User: The target is an ABM domain-containing protein from Roseobacteraceae, possibly just one domain of it, and the binder is a nanobody.

Target: MFIRRTTYRLKPDIDQPGFERDMRANIRPEAFEGFVSAAHVPNDDGSWTVVALWETKVEAMAALPRIRAEWDKVQHQLTAPPIVETAGVGVWEPG

Starting nanobody: QVQLVESGGGLVQPGRSLRLSCAASGYEAKYWSMAWYRQAPGKQRELVASIFSDGSTNYADSVKGRFTISRDNGKNTVYLQMNSLKPEDTAVYYCNVWFLDYWGQGTQVTVSS

Predicted complex (target, then binder):
């Protein structure tokens, strides 16, 4: 199991729920080999983190070019390029 | 294999200028978005300026009109021109590139009379 966290911040005039709907529809993460699930987490400072779970690091990395391309299309809506963090997962327990 | 090296910091008096450089290796910067961040002791890292792949820019309110971000694609380098420096600009400055899970050591800027 492998996690990618992507933290981003929208410009103040951008509708957050609309942005999330459009990005999920455009990326279509369920179509990628090895995608498991994702959570969209609001942070206290107004930024958001997408926590995406993948079966393997190789599959997560193979998806990056297309995922990056979708983020590039919306770069004008962001205050800065998203920050990415990655980690291996030892244990995953669905709640 | 991507590496980012920040340079150009130093000790300067208020009102002076500095130019920071972020040299990148292992990728072509002309197609990637990049940003400068800064962190003062005891504070969270904050966004200073961004330059996107299409050349558009964004600035923190505290630096607008004083700082300019630019890119030299031929040298794979992003710059931060810092004019009219103030003591509150004192921090370690870091650059970051899109989708890079990496933060270098940064470059120290100290503005003191």
């Amino acid at each position: 199991m492998f996690i990618r966290r992507t933290t981003y911040r929208l410009k103040p005039d951008i509708d957050q729920p609309g942005f999330e709907r459009d990005m999920r529809a455009n990326i279509r993460p369920e179509a990628f080999e090895g995608f498991v699930s994702a959570a969209h987490v609001p942070n206290d400072d107004g930024s958001w983190t997408v926590v995406a779970l993948w079966e393997t690091k190789v599959e997560a990395m193979a998806a990056l070019p297309r995922i990056r391309a979708e983020w590039d299309k919306v770069q004008h809506q962001l205050t800065a390029p998203p920050i990415v963090e990655t980690a291996g997962v030892g244990v995953w327990e669905p709640g | 294999q991507v590496q980012l090296v920040e340079s150009g910091g130093g000790l300067v008096q208020p009102g002076r200028s500095l130019r920071l450089s972020c040299a990148a290796s292992g990728y072509e910067a002309k197609y990637w978005s990049m940003a400068w961040y800064r962190q003062a002791p005891g504070k969270q890292r904050e966004l200073v300026a961004s330059i996107f792949s299409d050349g558009s820019t964004n600035y923190a309110d505290s630096v607008k009109g004083r700082f300019t971000i630019s890119r030299d694609n031929g040298k794979n380098t992003v710059y931060l021109q810092m004019n009219s420096l103030k003591p509150e600009d004192t921090a370690v400055y870091y650059c970051n590139v899109w989708f890079l899970d990496y933060w270098g050591q940064g470059t120290q800027v100290t503005v003191s009379s």

How does this design sit on the target?

Model: Every structure and binding effect described here is computed, not measured. Numbering runs sequentially along each chain, not by an antibody scheme.

The nanobody's CDR3 rests against a target helix, with W98 and F99 meeting R68 and W71. Its S33, L47, S50, F52 and N58 cover the target loop from L78 to P81, while S53 and D54 hydrogen-bond to the target's Q75 and H76. Along a target strand, framework residues Y37 and W103 lean on I83, and the binder's D101 hydrogen-bonds to T86.

User: The first round is S53L+N58S. In CDR2, S53 hydrogen-bonds to the target's Q75, and N58 to the backbone of T79. How would the pair change the interaction?

Model: It is predicted to weaken it, and no reliable pose emerges. Leucine has no side-chain hydrogen bond to offer, and serine may be too short to reach T79, but either substitution could be responsible.

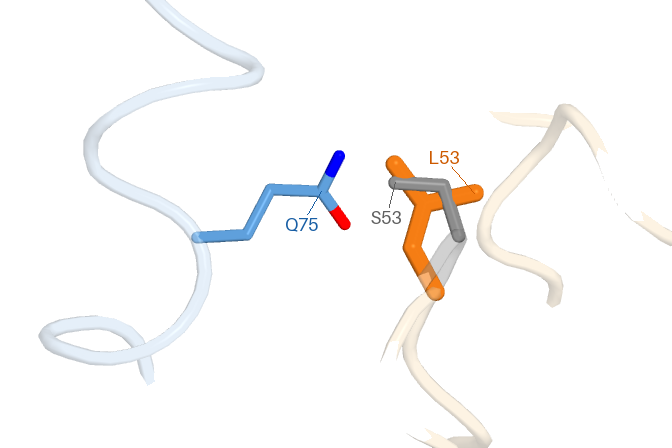
S53L is shown beside the target's Q75, with the old side chain gray, the new one orange and target residues blue. The close-ups each come from a single predicted structure, whose polar contacts are dashed; some don't hold up in repeat predictions, and the text doesn't count them.

User: M34 in CDR1 only grazes the target's P81. Does M34N compromise binding relative to the starting design?

Model: Yes, predicted binding suffers badly, and the binder's placement becomes uncertain. So faint a contact hardly explains that. This position usually points into a nanobody's core, where a small polar asparagine may support the fold poorly.

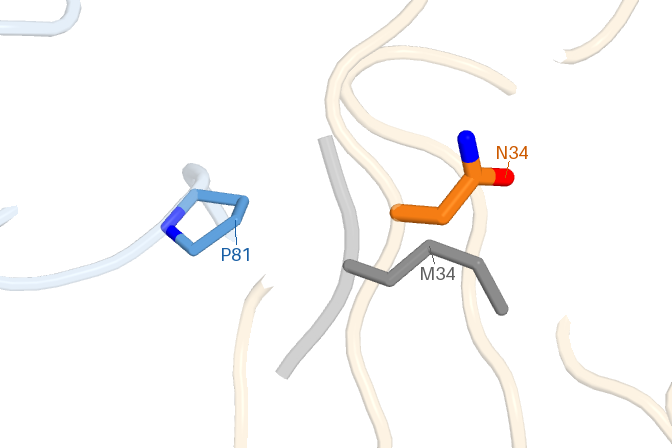
M34N is shown with the target's P81.

User: Next is M34H+D101G. Besides M34's light touch on P81, CDR3's D101 lies against the target's E85 and hydrogen-bonds to T86. True or false: this variant binds less tightly than the starting design.

Model: True, it is predicted to bind less tightly, with no dependable pose. Glycine removes the carboxylate and loosens the backbone, which could cost the hold on T86, though the histidine's share is unknown.

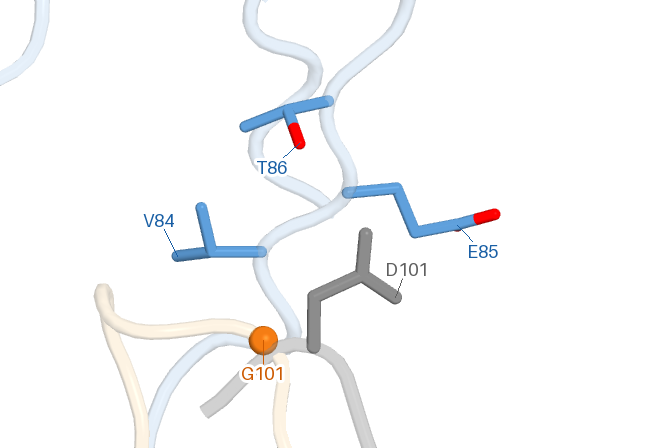
D101G is shown with the target's V84, E85 and T86.

User: Does F52L+D101G weaken or strengthen the association? CDR2's F52 lies across the target's Q75, L78, A80 and P81, and D101 holds T86.

Model: It weakens it in the prediction, leaving the pose unresolved. Leucine probably covers less of that patch than an aromatic ring does, but the loss of D101 could also account for the result.

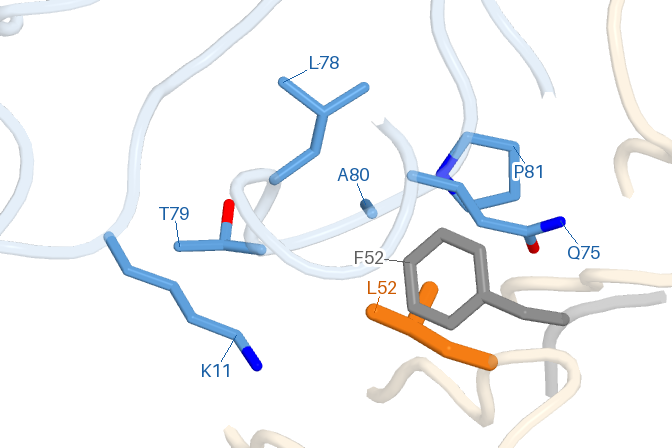
F52L is shown with the target's Q75, L78, A80 and P81.

User: CDR1's S33 rests on the target's P81, and CDR3's F99 on L64, R68, W71 and V84. Describe the change in predicted affinity from S33G+F99I.

Model: Predicted affinity falls, and no convincing complex forms. Glycine may leave a gap over P81, and branched isoleucine may fit the helix poorly. The starting design remains the current lead.

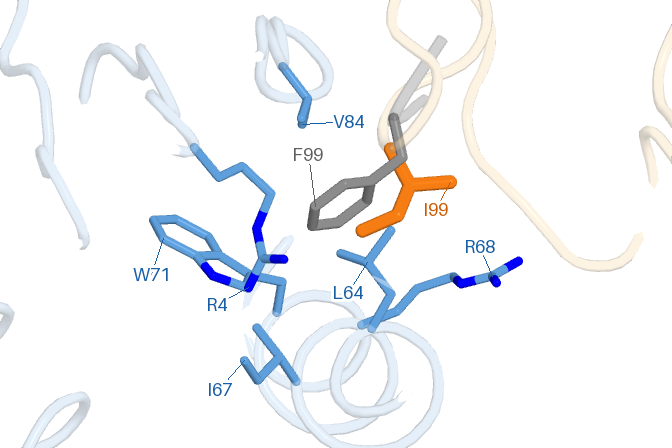
F99I is shown with the target's L64, R68, W71 and V84.

User: W32 in CDR1 has no consistent target contact, while F99 touches that helix and V84. How would W32Y+F99P change the interaction?

Model: It is predicted to strengthen it greatly, and this becomes the current lead. Y32 now meets the target's R68, and P99 keeps only L64 and R68. The binder's Y31 gains a backbone hydrogen bond to R68, and W98 reaches V84. Proline may stiffen CDR3 in a useful shape while the smaller tyrosine lets CDR1 settle, but their contributions cannot be separated.

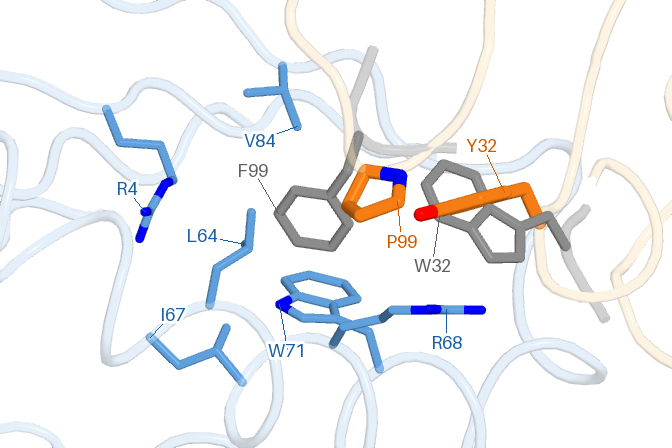
F99P and W32Y are shown with the target's L64, R68, W71 and V84.

User: CDR2's I51 just brushes the target's P81. W98 contacts R68, W71, P81, P82 and V84, and hydrogen-bonds to D72. Does I51W+W98Q compromise binding relative to the current lead?

Model: Yes, severely, according to the prediction, which finds no trustworthy pose. Glutamine cannot fill the space of an indole ring, and tryptophan at 51 may crowd the nanobody's own structure. This round cannot apportion the damage.

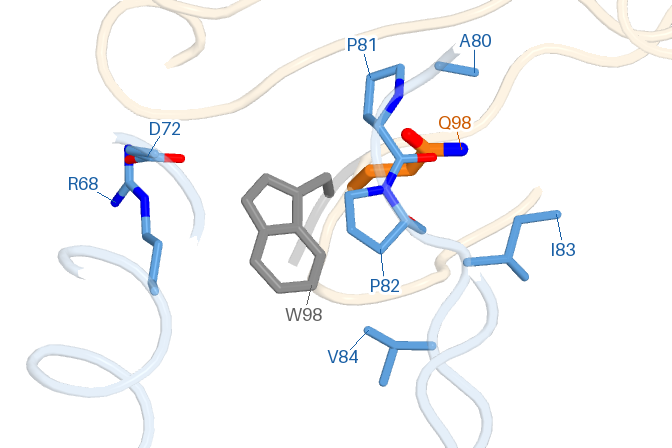
W98Q is laid onto the earlier design's pose, with the target's R68, D72, P81, P82 and V84.

User: Now take M34H+F52W. M34 skims the target's P81, and F52 covers Q75, L78, A80 and P81. True or false: this variant binds less tightly than the current lead.

Model: False; it is predicted to bind more tightly, and both substitutions carry forward. H34 still only skims P81, and W52 covers the same residues as F52. The binder's S50 and N58 lose their hydrogen bonds to the T79 backbone, and S53 loses one to Q75. A broader ring may more than repay those losses, though the histidine could also contribute.

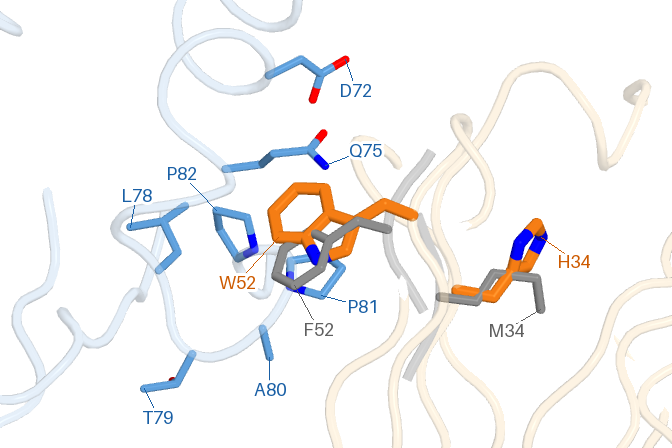
F52W and M34H are shown with the target's Q75, L78, A80 and P81.

User: S33 sits against the target's P81, and P99 against L64 and R68. Does S33V+P99L weaken or strengthen the association?

Model: It weakens it sharply in the model, and the pose is uncertain. Valine may crowd P81, while leucine gives up proline's backbone restraint. Either could be the cause.

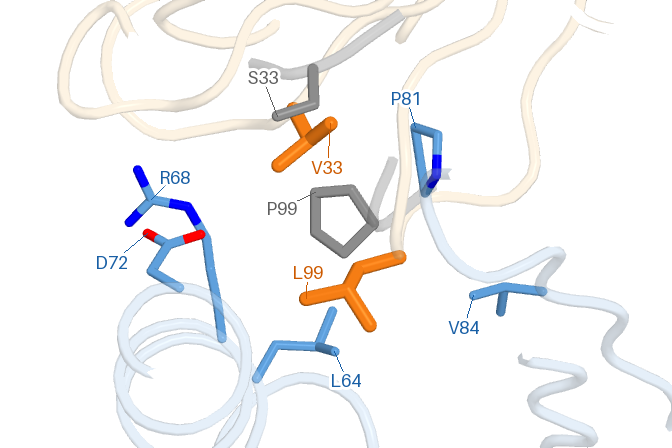
P99L and S33V are shown with the target's L64, R68 and P81.

User: Describe the change in predicted affinity from W98Q alone. W98 now touches the target's T6 as well as R68, W71, P81, P82 and V84, and still hydrogen-bonds to D72.

Model: Predicted affinity falls steeply, with no credible pose. This isolates position 98. Glutamine can donate a hydrogen bond, so the missing ingredient is probably the large, flat surface that bridges the target's helix, loop and strand.

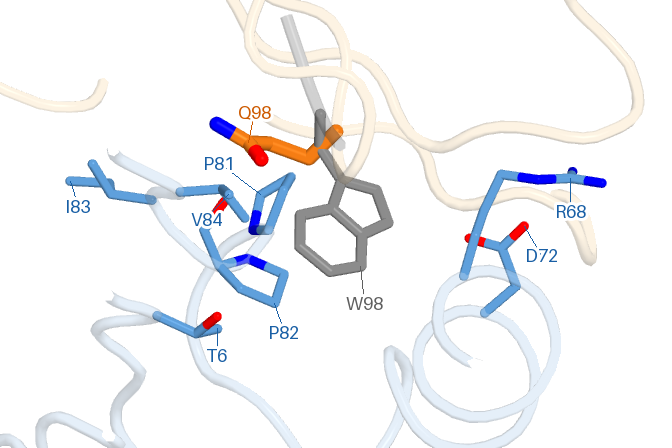
W98Q is shown with the target's T6, R68, D72, P81, P82 and V84.

User: How would W98R, replacing that same tryptophan near the target's D72, change the interaction?

Model: It is predicted to weaken it greatly, again without a settled pose. Arginine could in principle pair with D72, but it would bring positive charge near the target's R68 and into a largely nonpolar pocket. Like glutamine, it probably cannot reproduce the ring's packing.

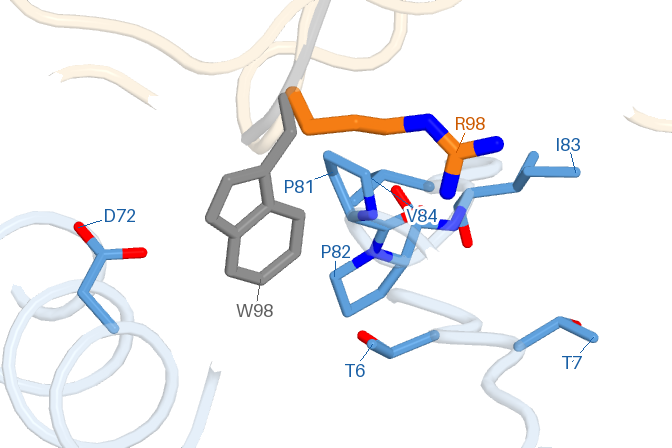
W98R is laid onto the earlier design's pose, with the target's T6, D72, P81, P82 and V84.

User: P99 contacts the target's L64 and R68. Does P99V compromise binding relative to the current lead?

Model: Yes, the predicted loss is large, and the binder finds no clear placement. Valine is hydrophobic and close to proline in size, so proline's value here probably lies in the shape it imposes on the backbone beside W98.

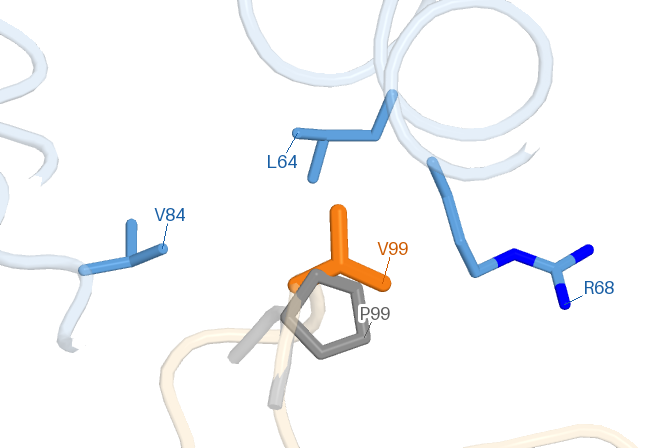
P99V is shown with the target's L64, R68 and V84.

User: In the current lead, Y32 only grazes the target's R68. True or false: the Y32M variant binds less tightly.

Model: False; predicted binding is tighter, and this becomes the current lead. M32 also just grazes R68, so the contacts do not explain the gain. A flexible side chain may simply be easier to accommodate at this edge.

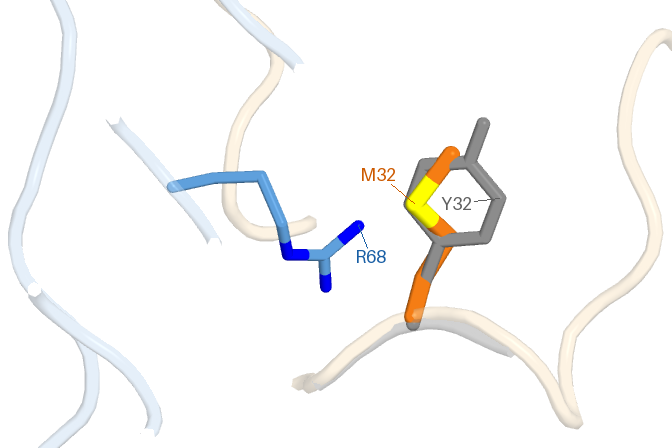
Y32M is shown with the target's R68.

User: W52 covers the target's Q75, L78, A80 and P81, and P99 meets L64 and R68. Does W52L+P99F weaken or strengthen the association?

Model: It weakens it greatly in the prediction, and no firm pose remains. Restoring the original phenylalanine removes proline's restraint, while leucine shrinks the cover over the target loop. Both plausibly hurt, but neither is isolated.

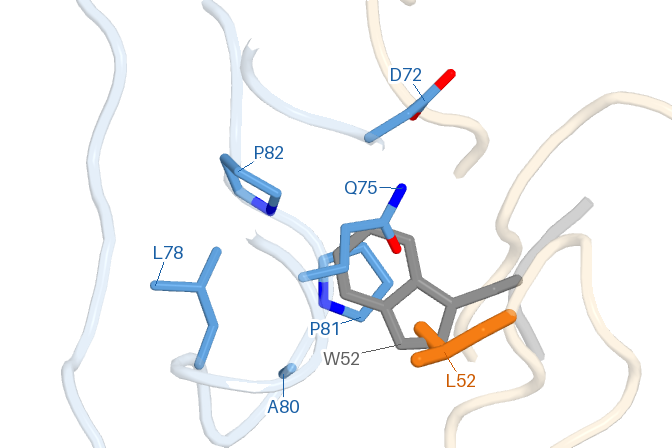
W52L is shown with the target's Q75, L78, A80 and P81.

User: CDR2's S50 nestles against the target's A80 and P81, and CDR3's L100 lightly touches L64 and V84. Describe the change in predicted affinity from S50T+L100I.

Model: Predicted affinity falls a long way, although a pose is still obtained. T50 keeps P81 but loses A80, and I100 only brushes V84. Both new side chains branch next to the backbone, which may disturb a close fit, but such modest contact changes do not fully explain the drop.

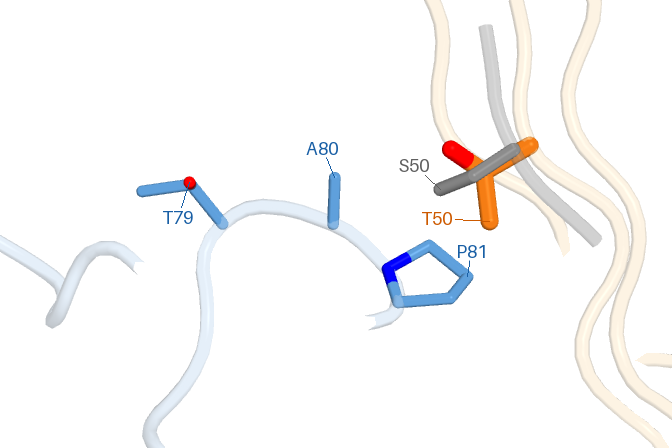
S50T is shown with the target's T79, A80 and P81.

User: CDR1's Y31 hydrogen-bonds through its backbone to the target's R68, and W52 spans Q75, L78, A80 and P81. How would Y31I+W52R change the interaction?

Model: It is predicted to weaken it greatly, with no reliable pose. Arginine puts a charge on a mostly nonpolar patch. Isoleucine could keep the backbone bond but might shift CDR1, so the blame is uncertain.

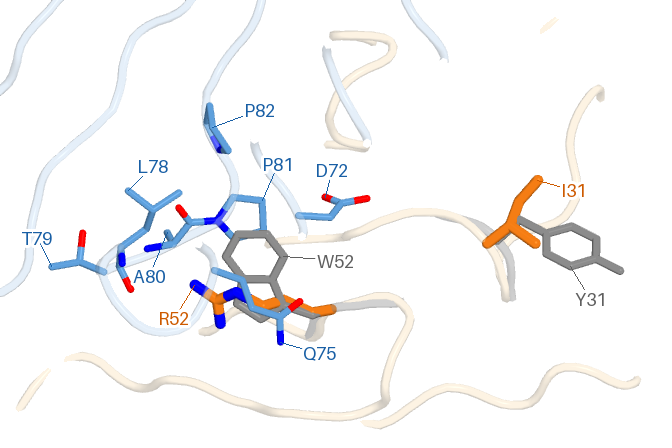
W52R and Y31I are laid onto the earlier design's pose, with the target's Q75, L78, A80 and P81.

User: Which design comes out best overall, and what does this target want from a binder?

Model: The best carries W32M+M34H+F52W+F99P. It is predicted to bind far better than the start, with a confidently modelled interface.

Final nanobody: QVQLVESGGGLVQPGRSLRLSCAASGYEAKYMSHAWYRQAPGKQRELVASIWSDGSTNYADSVKGRFTISRDNGKNTVYLQMNSLKPEDTAVYYCNVWPLDYWGQGTQVTVSS

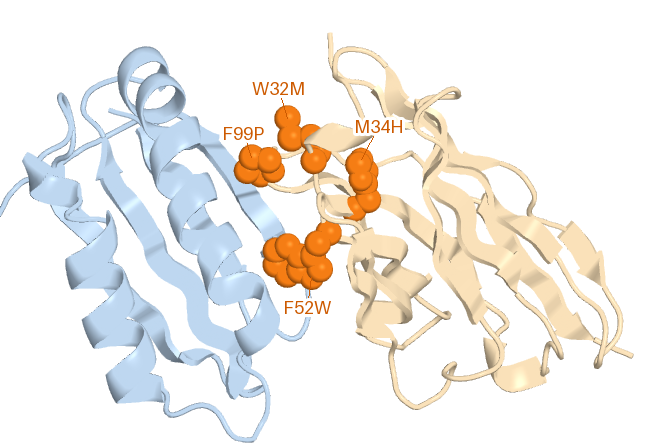
The final complex is shown with the target pale blue, the binder pale orange and the side chains that differ from the start as orange spheres.

The predictions favor tryptophan at binder position 98, packed among the target's T6, R68, W71, P81, P82 and V84 and hydrogen-bonded to D72. Beside it they favor proline at 99, against L64 and R68. They also favor a broad aromatic at 52 over Q75, L78, A80 and P81, though that evidence comes only from paired substitutions.

Around these anchors, the best design keeps small serines at 33 and 50 against P81, with Y37 and W103 on I83. Its hydrogen bonds run from the Y31 backbone to R68, from D54 and S56 to Q75, and from D101 to T86. Methionine is preferred to tyrosine at 32, and histidine is accepted at 34 alongside W52.

The predictions argue most clearly against glutamine or arginine at 98, valine at 99 and asparagine at 34. More tentatively, since these appear only in pairs, they discourage leucine or arginine at 52, glycine at 101, and branched replacements for the serines facing P81.